A loop proline, with a tryptophan and a tyrosine of the binder resting against it, marks this site on a ChrR-like cupin domain-containing protein. The binder is a nanobody (VHH) of 119 residues. Every structure and every judgment of binding here comes from computation, not experiment.

Target sequence: MITHMPRDLEWHPYTIPGSAPQVELARLRANRETGSFLALVRFPAGWARPGSGHYRCGEEFTVLEGELQVSGVTYRAGDAAWIPAGRERHDSRSDAGAMALAWFSGPAEWVPAPG

Starting design: QLQLVESGGGLVQPGGSLRLSCEASGSISIPDDMAWYRQAPGKQRELVAWIDKFGGTIYADSVKGRFTISRDNAKNTVYLQMNSLRPEDTAIYYCAAFRYEYFGTTEHWGKGTPVTVSS

Here is the predicted structure of the unmutated complex.
């Protein structure tokens, strides 16, 4: 059994590929063989990744606080998305900031779309 | 440990050009992605340009058409060609390198090279 309590989490600055400013990330679990990982992500107000692209792995996220916009869809607390590997997304942002639980099925390698 | 060293910054007049270079060195393999960020006094650090290992690029809107990012994987070096420079491009420019690991992305940052665009 693995237990995560907010008071015991270690947060660190982290750059989501292609984005600014840095988020805060707390890693909850990782698998060395697959590269999959589960993390809490705290987006500062004004965070953005403009343009289009995809991850080479799948991503599942649930917004816990605030707002996250991905491909024109706004996700609020309780909302979740599954984005398959290779599925293009565009214009990710969090104007007011957000916290999300994110699971990646492998290393979170970002491939920008040709401009 | 991967180390990043920027060069090519300096003072330049508006309309001028500069070419920044960033050489990555150490015992670690070639980075997956590399980028240039900048930070002006009193502002948040912002993305300028990003390049993946396959040549895919992202540019901030404020620099599109004026700046070009490129990389030479044999030399483990990323470049930023900055043309038509404006006073608002004045900032400390940081090189960044990224590797995708099973536990997340590891990041390495240079110490920065100052660029001042002024008469």
């Amino acid at each position: 059994m693995i237990t995560h309590m907010p008071r015991d989490l270690e947060w660190h600055p982290y750059t989501i590929p292609g984005s600014a400013p840095q988020v805060e990330l707390a890693r909850l679990r990782a698998n060395r063989e697959t590269g999959s990982f589960l993390a809490l992500v705290r987006f500062p107000a004004g965070w953005a990744r403009p343009g289009s692209g995809h991850y080479r792995c799948g991503e599942e996220f649930t917004v816990l606080e605030g707002e996250l916009q991905v491909s024109g869809v706004t996700y609020r607390a309780g909302d979740a998305a599954w984005i398959p590997a290779g599925r293009e997304r565009h214009d990710s942002r969090s104007d007011a900031g957000a916290m999300a639980l994110a699971w990646f099925s492998g290393p979170a390698e970002w491939v920008p779309a040709p401009g | 440990q991967l180390q990043l060293v920027e060069s090519g910054g300096g003072l330049v007049q508006p309309g001028g050009s500069l070419r920044l270079s960033c050489e990555a060195s150490g015992s670690i393999s070639i980075p997956d992605d590399m980028a240039w960020y900048r930070q002006a006094p009193g502002k948040q650090r912002e993305l300028v340009a990003w390049i993946d290992k396959f040549g895919g690029t992202i540019y901030a809107d404020s620099v599109k058409g004026r700046f070009t990012i490129s990389r030479d994987n044999a030399k483990n070096t990323v470049y930023l060609q900055m043309n038509s420079l404006r006073p608002e491009d004045t900032a400390i420019y940081y090189c960044a390198a990224f590797r995708y690991e099973y536990f997340g992305t590891t990041e390495h940052w240079g110490k920065g090279t100052p660029v001042t665009v002024s008469s």

Numbering runs sequentially along each chain, not by an antibody scheme. The proline is target P17, and its binder partners are W50 in CDR2 and Y100 in CDR3. The site also includes its neighbours from Y14 to Q22, a segment around R32, and a stretch leading to P112. Each design below is made from the running best, initially the starting design.

## T105->G

Binder T105, in CDR3, lies against target Y14 and forms a hydrogen bond with it. T105->G yields a binder predicted to grip the target less firmly than the starting design, and T105 stays. The variant cannot be placed reliably on the target. Glycine has neither hydroxyl nor methyl group and frees the backbone, so lost contact and a looser loop are both plausible causes.

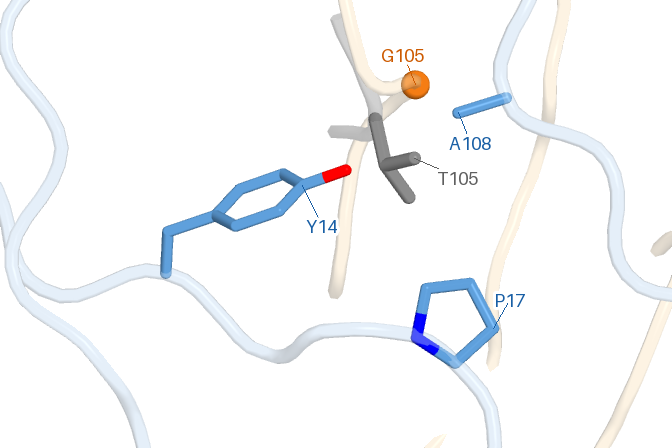
T105->G near target Y14, P17 and A108, with the old residue gray, the new one orange and the target's residues blue. The close-ups each come from a single predicted structure, whose polar contacts are dashed; the text counts only contacts that most of the models share.

## F54->D

Binder F54, in CDR2, only grazes target R56 and E109. The predicted consequence of F54->D is strengthened binding, and this design becomes the running best. D54 remains at the fringe of R56, while binder K53 gains a salt bridge to target E109. A small polar residue may suit these charged surroundings better than a phenyl ring, and may give the lysine room.

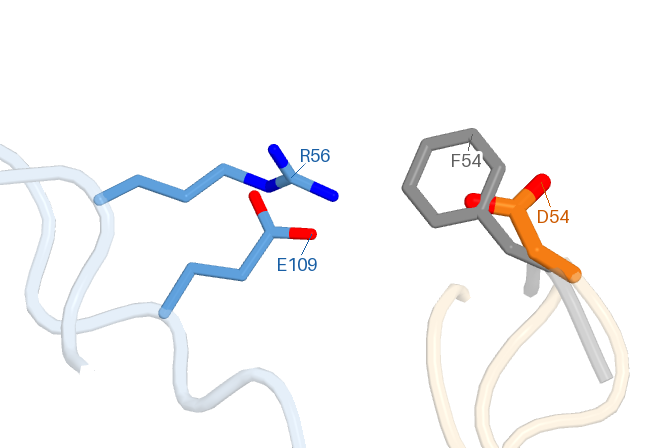
F54->D beside target R56 and E109.

## D54->N

The new binder D54 has only marginal contact with target R56. Carrying D54->N, the binder is expected to attach far more firmly, and N54 is carried forward. Its contact with R56 is just as slight, so contacts do not explain the gain. One inference fits all three residues tried: the position favors a small polar group, preferably without a negative charge in the vicinity of target E109.

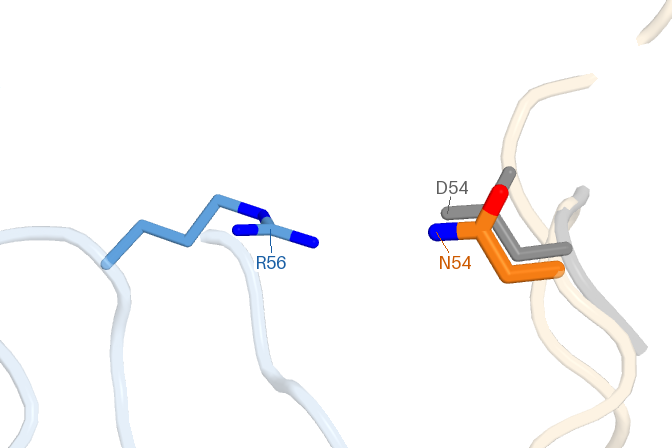
D54->N beside target R56.

## T105->G with N54 present

In the running best, binder T105 now merely brushes target Y14 and R27. Computationally, the binder carrying T105->G binds far less favorably, and the mutation is dropped. No dependable pose emerges. So large a loss from so light a contact suggests that threonine helps hold CDR3 in shape.

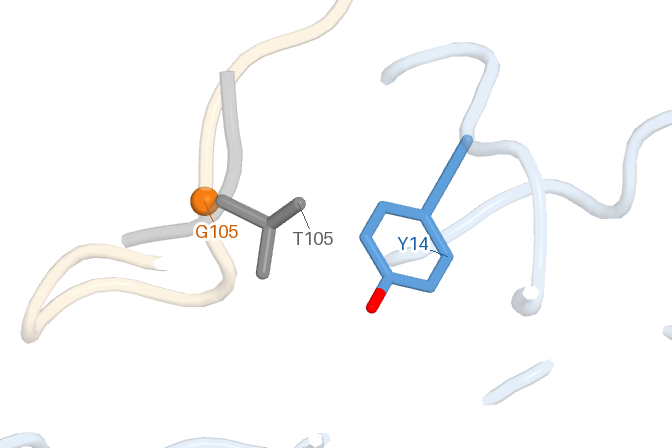
T105->G beside target Y14.

## D33->A

Binder D33, in CDR1, just reaches target W110. D33->A yields a binder modelled to grip less firmly than the running best, so D33 remains. Alanine finds no stable partner. Binder Y102 leaves target E33, T34 and P107 for A30 and N31, and binder F103 picks up target R27. The aspartate may therefore act indirectly, by positioning CDR3.

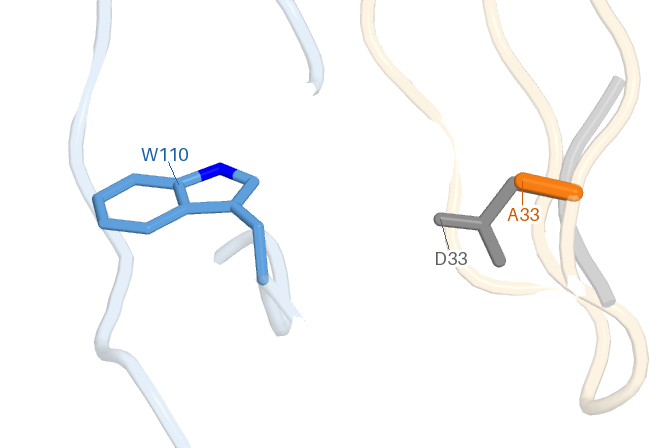
D33->A beside target W110.

## T57->N

Binder T57, in CDR2, skims target P112 and A113. The computed consequence of T57->N is weakened binding, and the running best stands. N57 keeps only a faint contact with P112, while binder E107 gains packing against target Y14. These small shifts do not readily explain the loss; threonine's branched side chain may better support the local backbone.

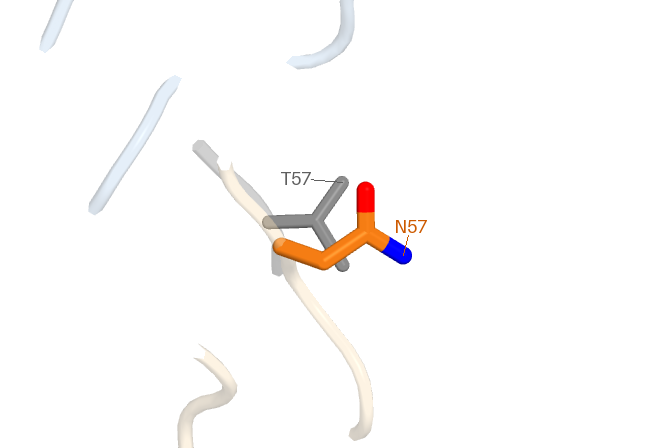
T57->N, with no target residue close enough to be drawn.

## D33->L

Binder D33, at the edge of target W110, is now exchanged for a hydrophobic residue of similar shape. Carrying D33->L, the binder is predicted to attach far less firmly, and aspartate is kept.

L33 meets target P17, binder W50 adds contacts with target W110 and P112, and binder Q44 reaches target P21. Yet binder Y102 again loses target E33, T34 and P107. Both replacements of D33 share this loss, which suggests that the seating of Y102 matters more than extra packing elsewhere.

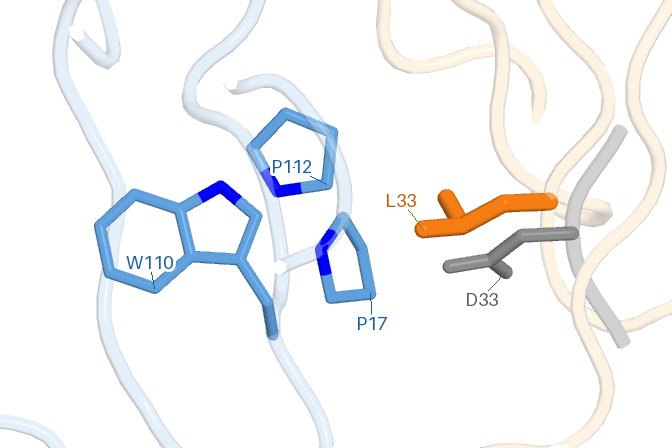
D33->L among target P17, W110 and P112.

## Y100->R

Binder Y100 spans two parts of the site, resting on target P17 and on A108 and E109. In the calculation, the Y100->R design binds far less favorably than the running best and is set aside. Its position on the target is uncertain. Although arginine could in principle pair with E109, a flexible charged chain is probably a poor substitute for a ring against proline.

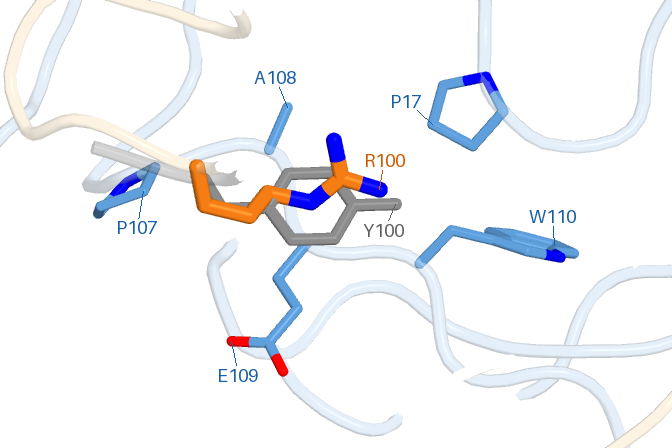
Y100->R among target P17, P107, A108, E109 and W110.

## T57->S

Serine keeps the hydroxyl but omits the methyl group of binder T57, which lightly touches target P112 and A113. T57->S yields a binder expected to hold the target less firmly, and T57 stays. The same light contacts persist and offer no explanation. Neither serine nor asparagine branches at the beta carbon, consistent with a structural role for threonine.

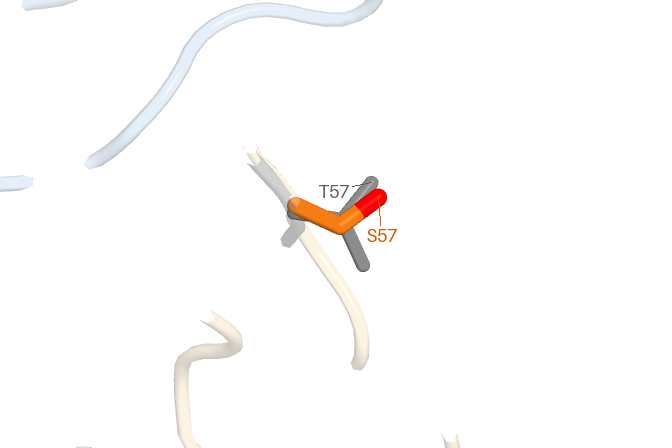
T57->S, with no target residue near enough to appear.

## F98->N

Binder F98, in CDR3, presses against target T15. The modelled consequence of F98->N is greatly weakened binding, so phenylalanine is retained. No trustworthy arrangement of the complex is found. A small amide probably cannot replace the broad nonpolar face that covers T15.

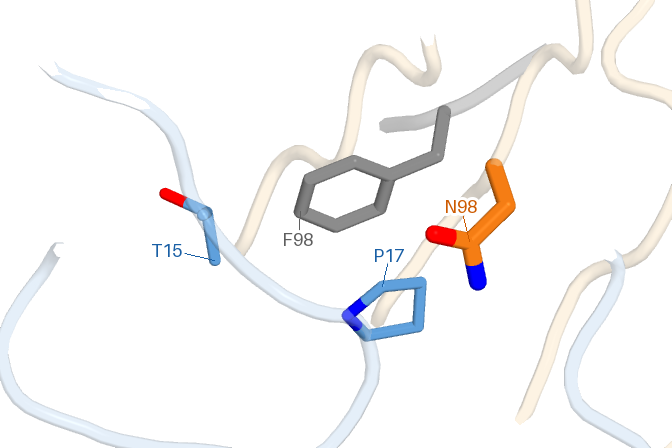
F98->N beside target T15 and P17.

## Y59->M

Binder Y59, in CDR2, makes no lasting contact with the target. Carrying Y59->M, the binder is predicted to attach with about equal firmness, and the running best is unchanged. Methionine has no consistent target partner either, although binder E107 gains contact with target Y14. The position probably tolerates the exchange because it lies outside the interface.

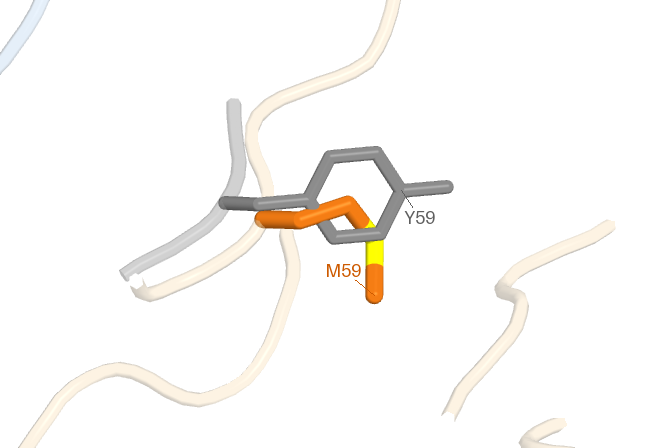
Y59->M, with no target residue within drawing distance.

## D52->T

Binder D52, in CDR2, sits against target P112. Computationally, the binder carrying D52->T binds more favorably than the running best and takes its place. T52 rests on the same proline. The likely gain is in chemical fit: threonine offers the nonpolar ring a methyl group, whereas a carboxylate is costly to shield from water.

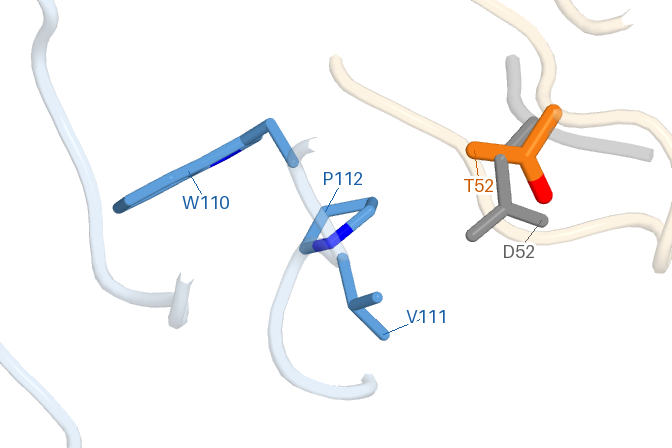
D52->T beside target W110, V111 and P112.

## Y100->V

With T52 in place, binder Y100 still covers target P17, A108 and E109. Y100->V yields a binder computed to grip far less firmly, and tyrosine stays. Valine packs against target P107 instead; binder W50 gains target T15, and binder Y102 loses target E33. Taken with the arginine design, this suggests that neither length nor hydrophobicity alone replaces the aromatic ring.

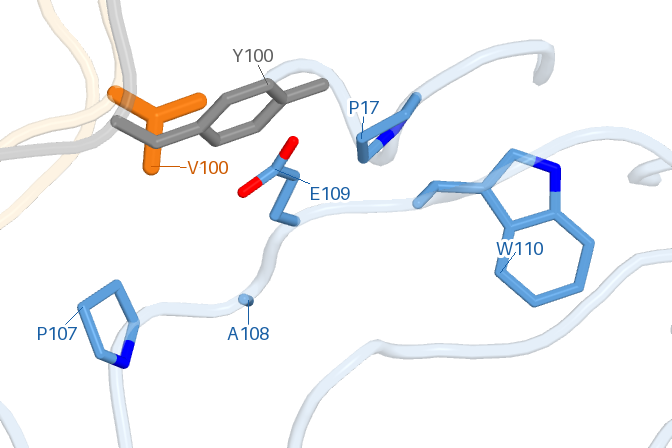
Y100->V among target P17, P107, A108, E109 and W110.

## T52->L

Leucine brings more nonpolar bulk to the spot where binder T52 meets target P112. The expected consequence of T52->L is greatly weakened binding, and T52 is kept. The model settles on no reliable pose. Since threonine outranks both aspartate and leucine, the space seems to suit a compact, uncharged side chain.

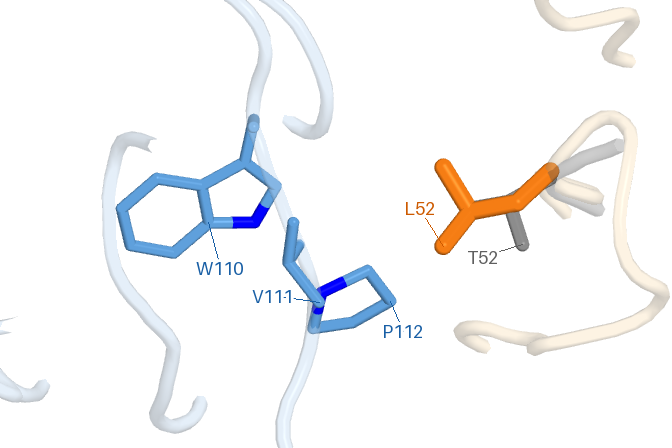
T52->L beside target W110, V111 and P112.

## E107->N

Binder E107, in CDR3, lies against target Y14 and T15, with hydrogen bonds to Q22 and to both the backbone and side chain of T15. Carrying E107->N, the binder is predicted to attach far less firmly, so glutamate remains. The variant's contacts cannot be assigned with confidence. Asparagine, shorter and neutral, probably cannot reach or sustain the same network.

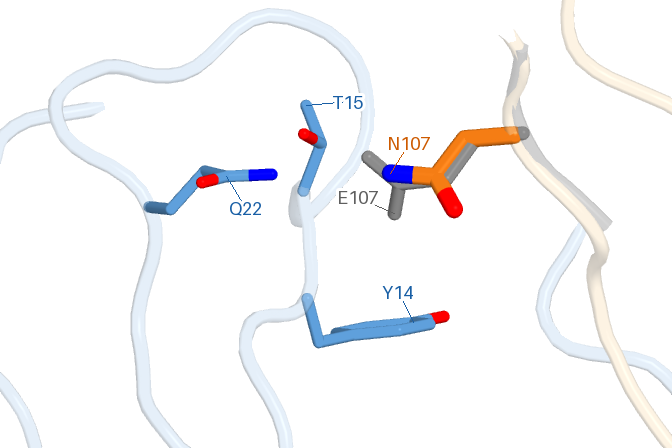
E107->N, laid onto the earlier design's pose, with target Y14, T15 and Q22.

## F103->W

Binder F103, in CDR3, leans on target R32 in the running best. By computation, the F103->W design binds comparably, and phenylalanine is left in place. Tryptophan rests on the same arginine. Either flat ring appears to serve, with no evident reward for the larger one.

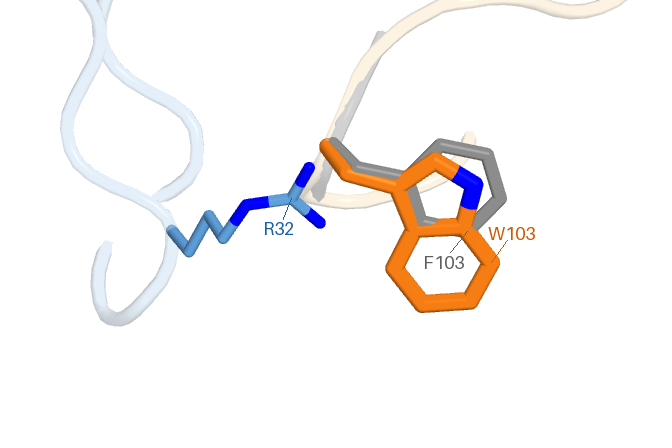
F103->W beside target R32.

## T105->E

Binder T105 is still only in glancing contact with target Y14 and R27. T105->E yields a binder predicted to grip far less firmly, and the mutation is not kept. Without a dependable pose, there is no evidence of a salt bridge to R27. Together, the glycine and glutamate designs suggest that the loop relies on threonine's compact, branched shape.

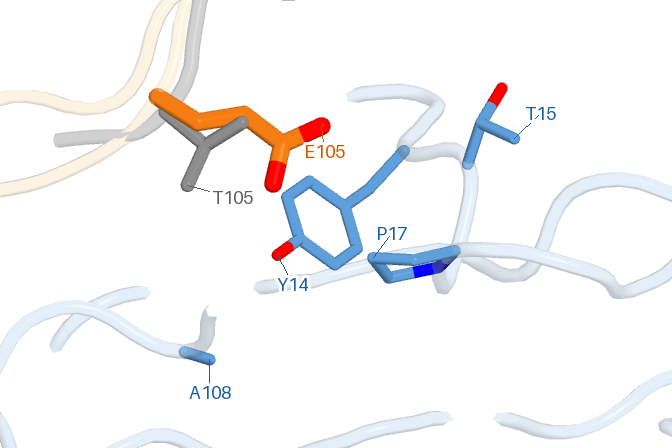
T105->E, laid onto the earlier design's pose, with target Y14, T15, P17 and A108.

## I58->W

Binder I58, in CDR2, shares target P112 with binder T52. The computed consequence of I58->W is greatly weakened binding, and isoleucine stays. Tryptophan keeps P112 and adds target P50, but binder D33 now lies close to target E109. The bulky ring may shift the binder enough to bring these like charges together, outweighing the added packing.

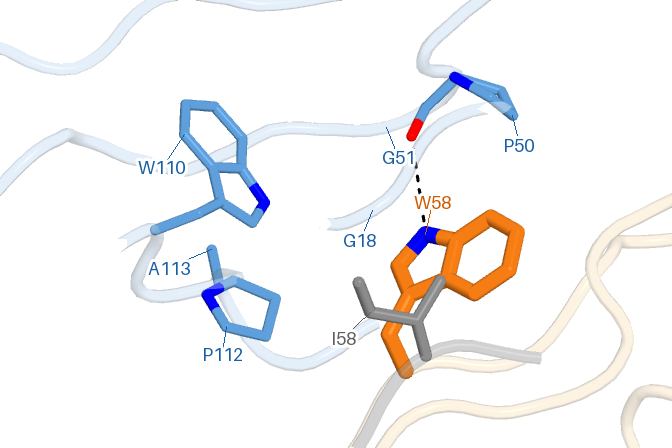
I58->W among target G18, P50, G51, W110, P112 and A113.

## What the target asks of a binder

The best design overall carries D52->T + F54->N, the latter reached by way of aspartate. It is predicted to bind far more firmly than the starting design, and its interface is modelled with confidence.

Final design: QLQLVESGGGLVQPGGSLRLSCEASGSISIPDDMAWYRQAPGKQRELVAWITKNGGTIYADSVKGRFTISRDNAKNTVYLQMNSLRPEDTAIYYCAAFRYEYFGTTEHWGKGTPVTVSS

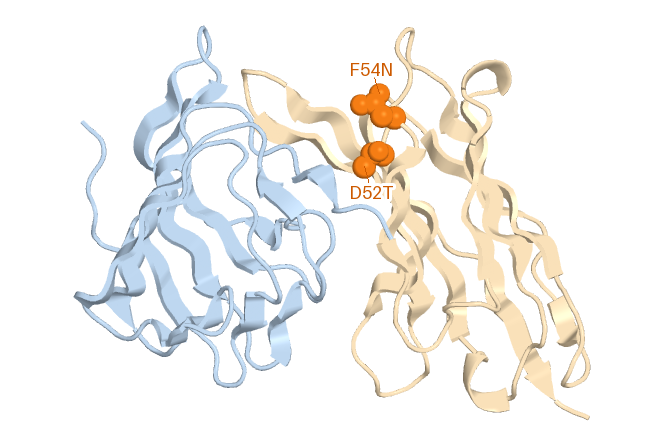
The whole final complex, with the target pale blue, the binder pale orange and the side chains changed by D52->T + F54->N as orange spheres.

The predictions favor aromatic side chains around the target's proline-bearing loop: binder F98 on T15, W50 on P17 and G18, and Y100 between P17 and the A108 and E109 pair. Binder E107 supplies a long acidic side chain that hydrogen-bonds to target T15 and Q22. The binder's framework contributes too, with L47 on target G18 and Y37 on A20 and the backbone of S19, although these two residues, like W50, are untested by mutation.

Against target P112, the predictions favor uncharged, branched side chains of modest size, as in binder T52 and I58, with a neutral amide at binder position 54. Target R32 accepts phenylalanine or tryptophan at binder position 103, while binder Y102 lies along target E33, T34, G35 and P107. Binder D33, T57 and T105 are best retained despite their slight contacts, probably because they shape the loops.

The models disfavor removing the rings at binder positions 98 and 100, trading E107 for a short amide, placing glycine or glutamate at 105, and adding bulk at 33, 52 or 58, even where that bulk makes new contacts.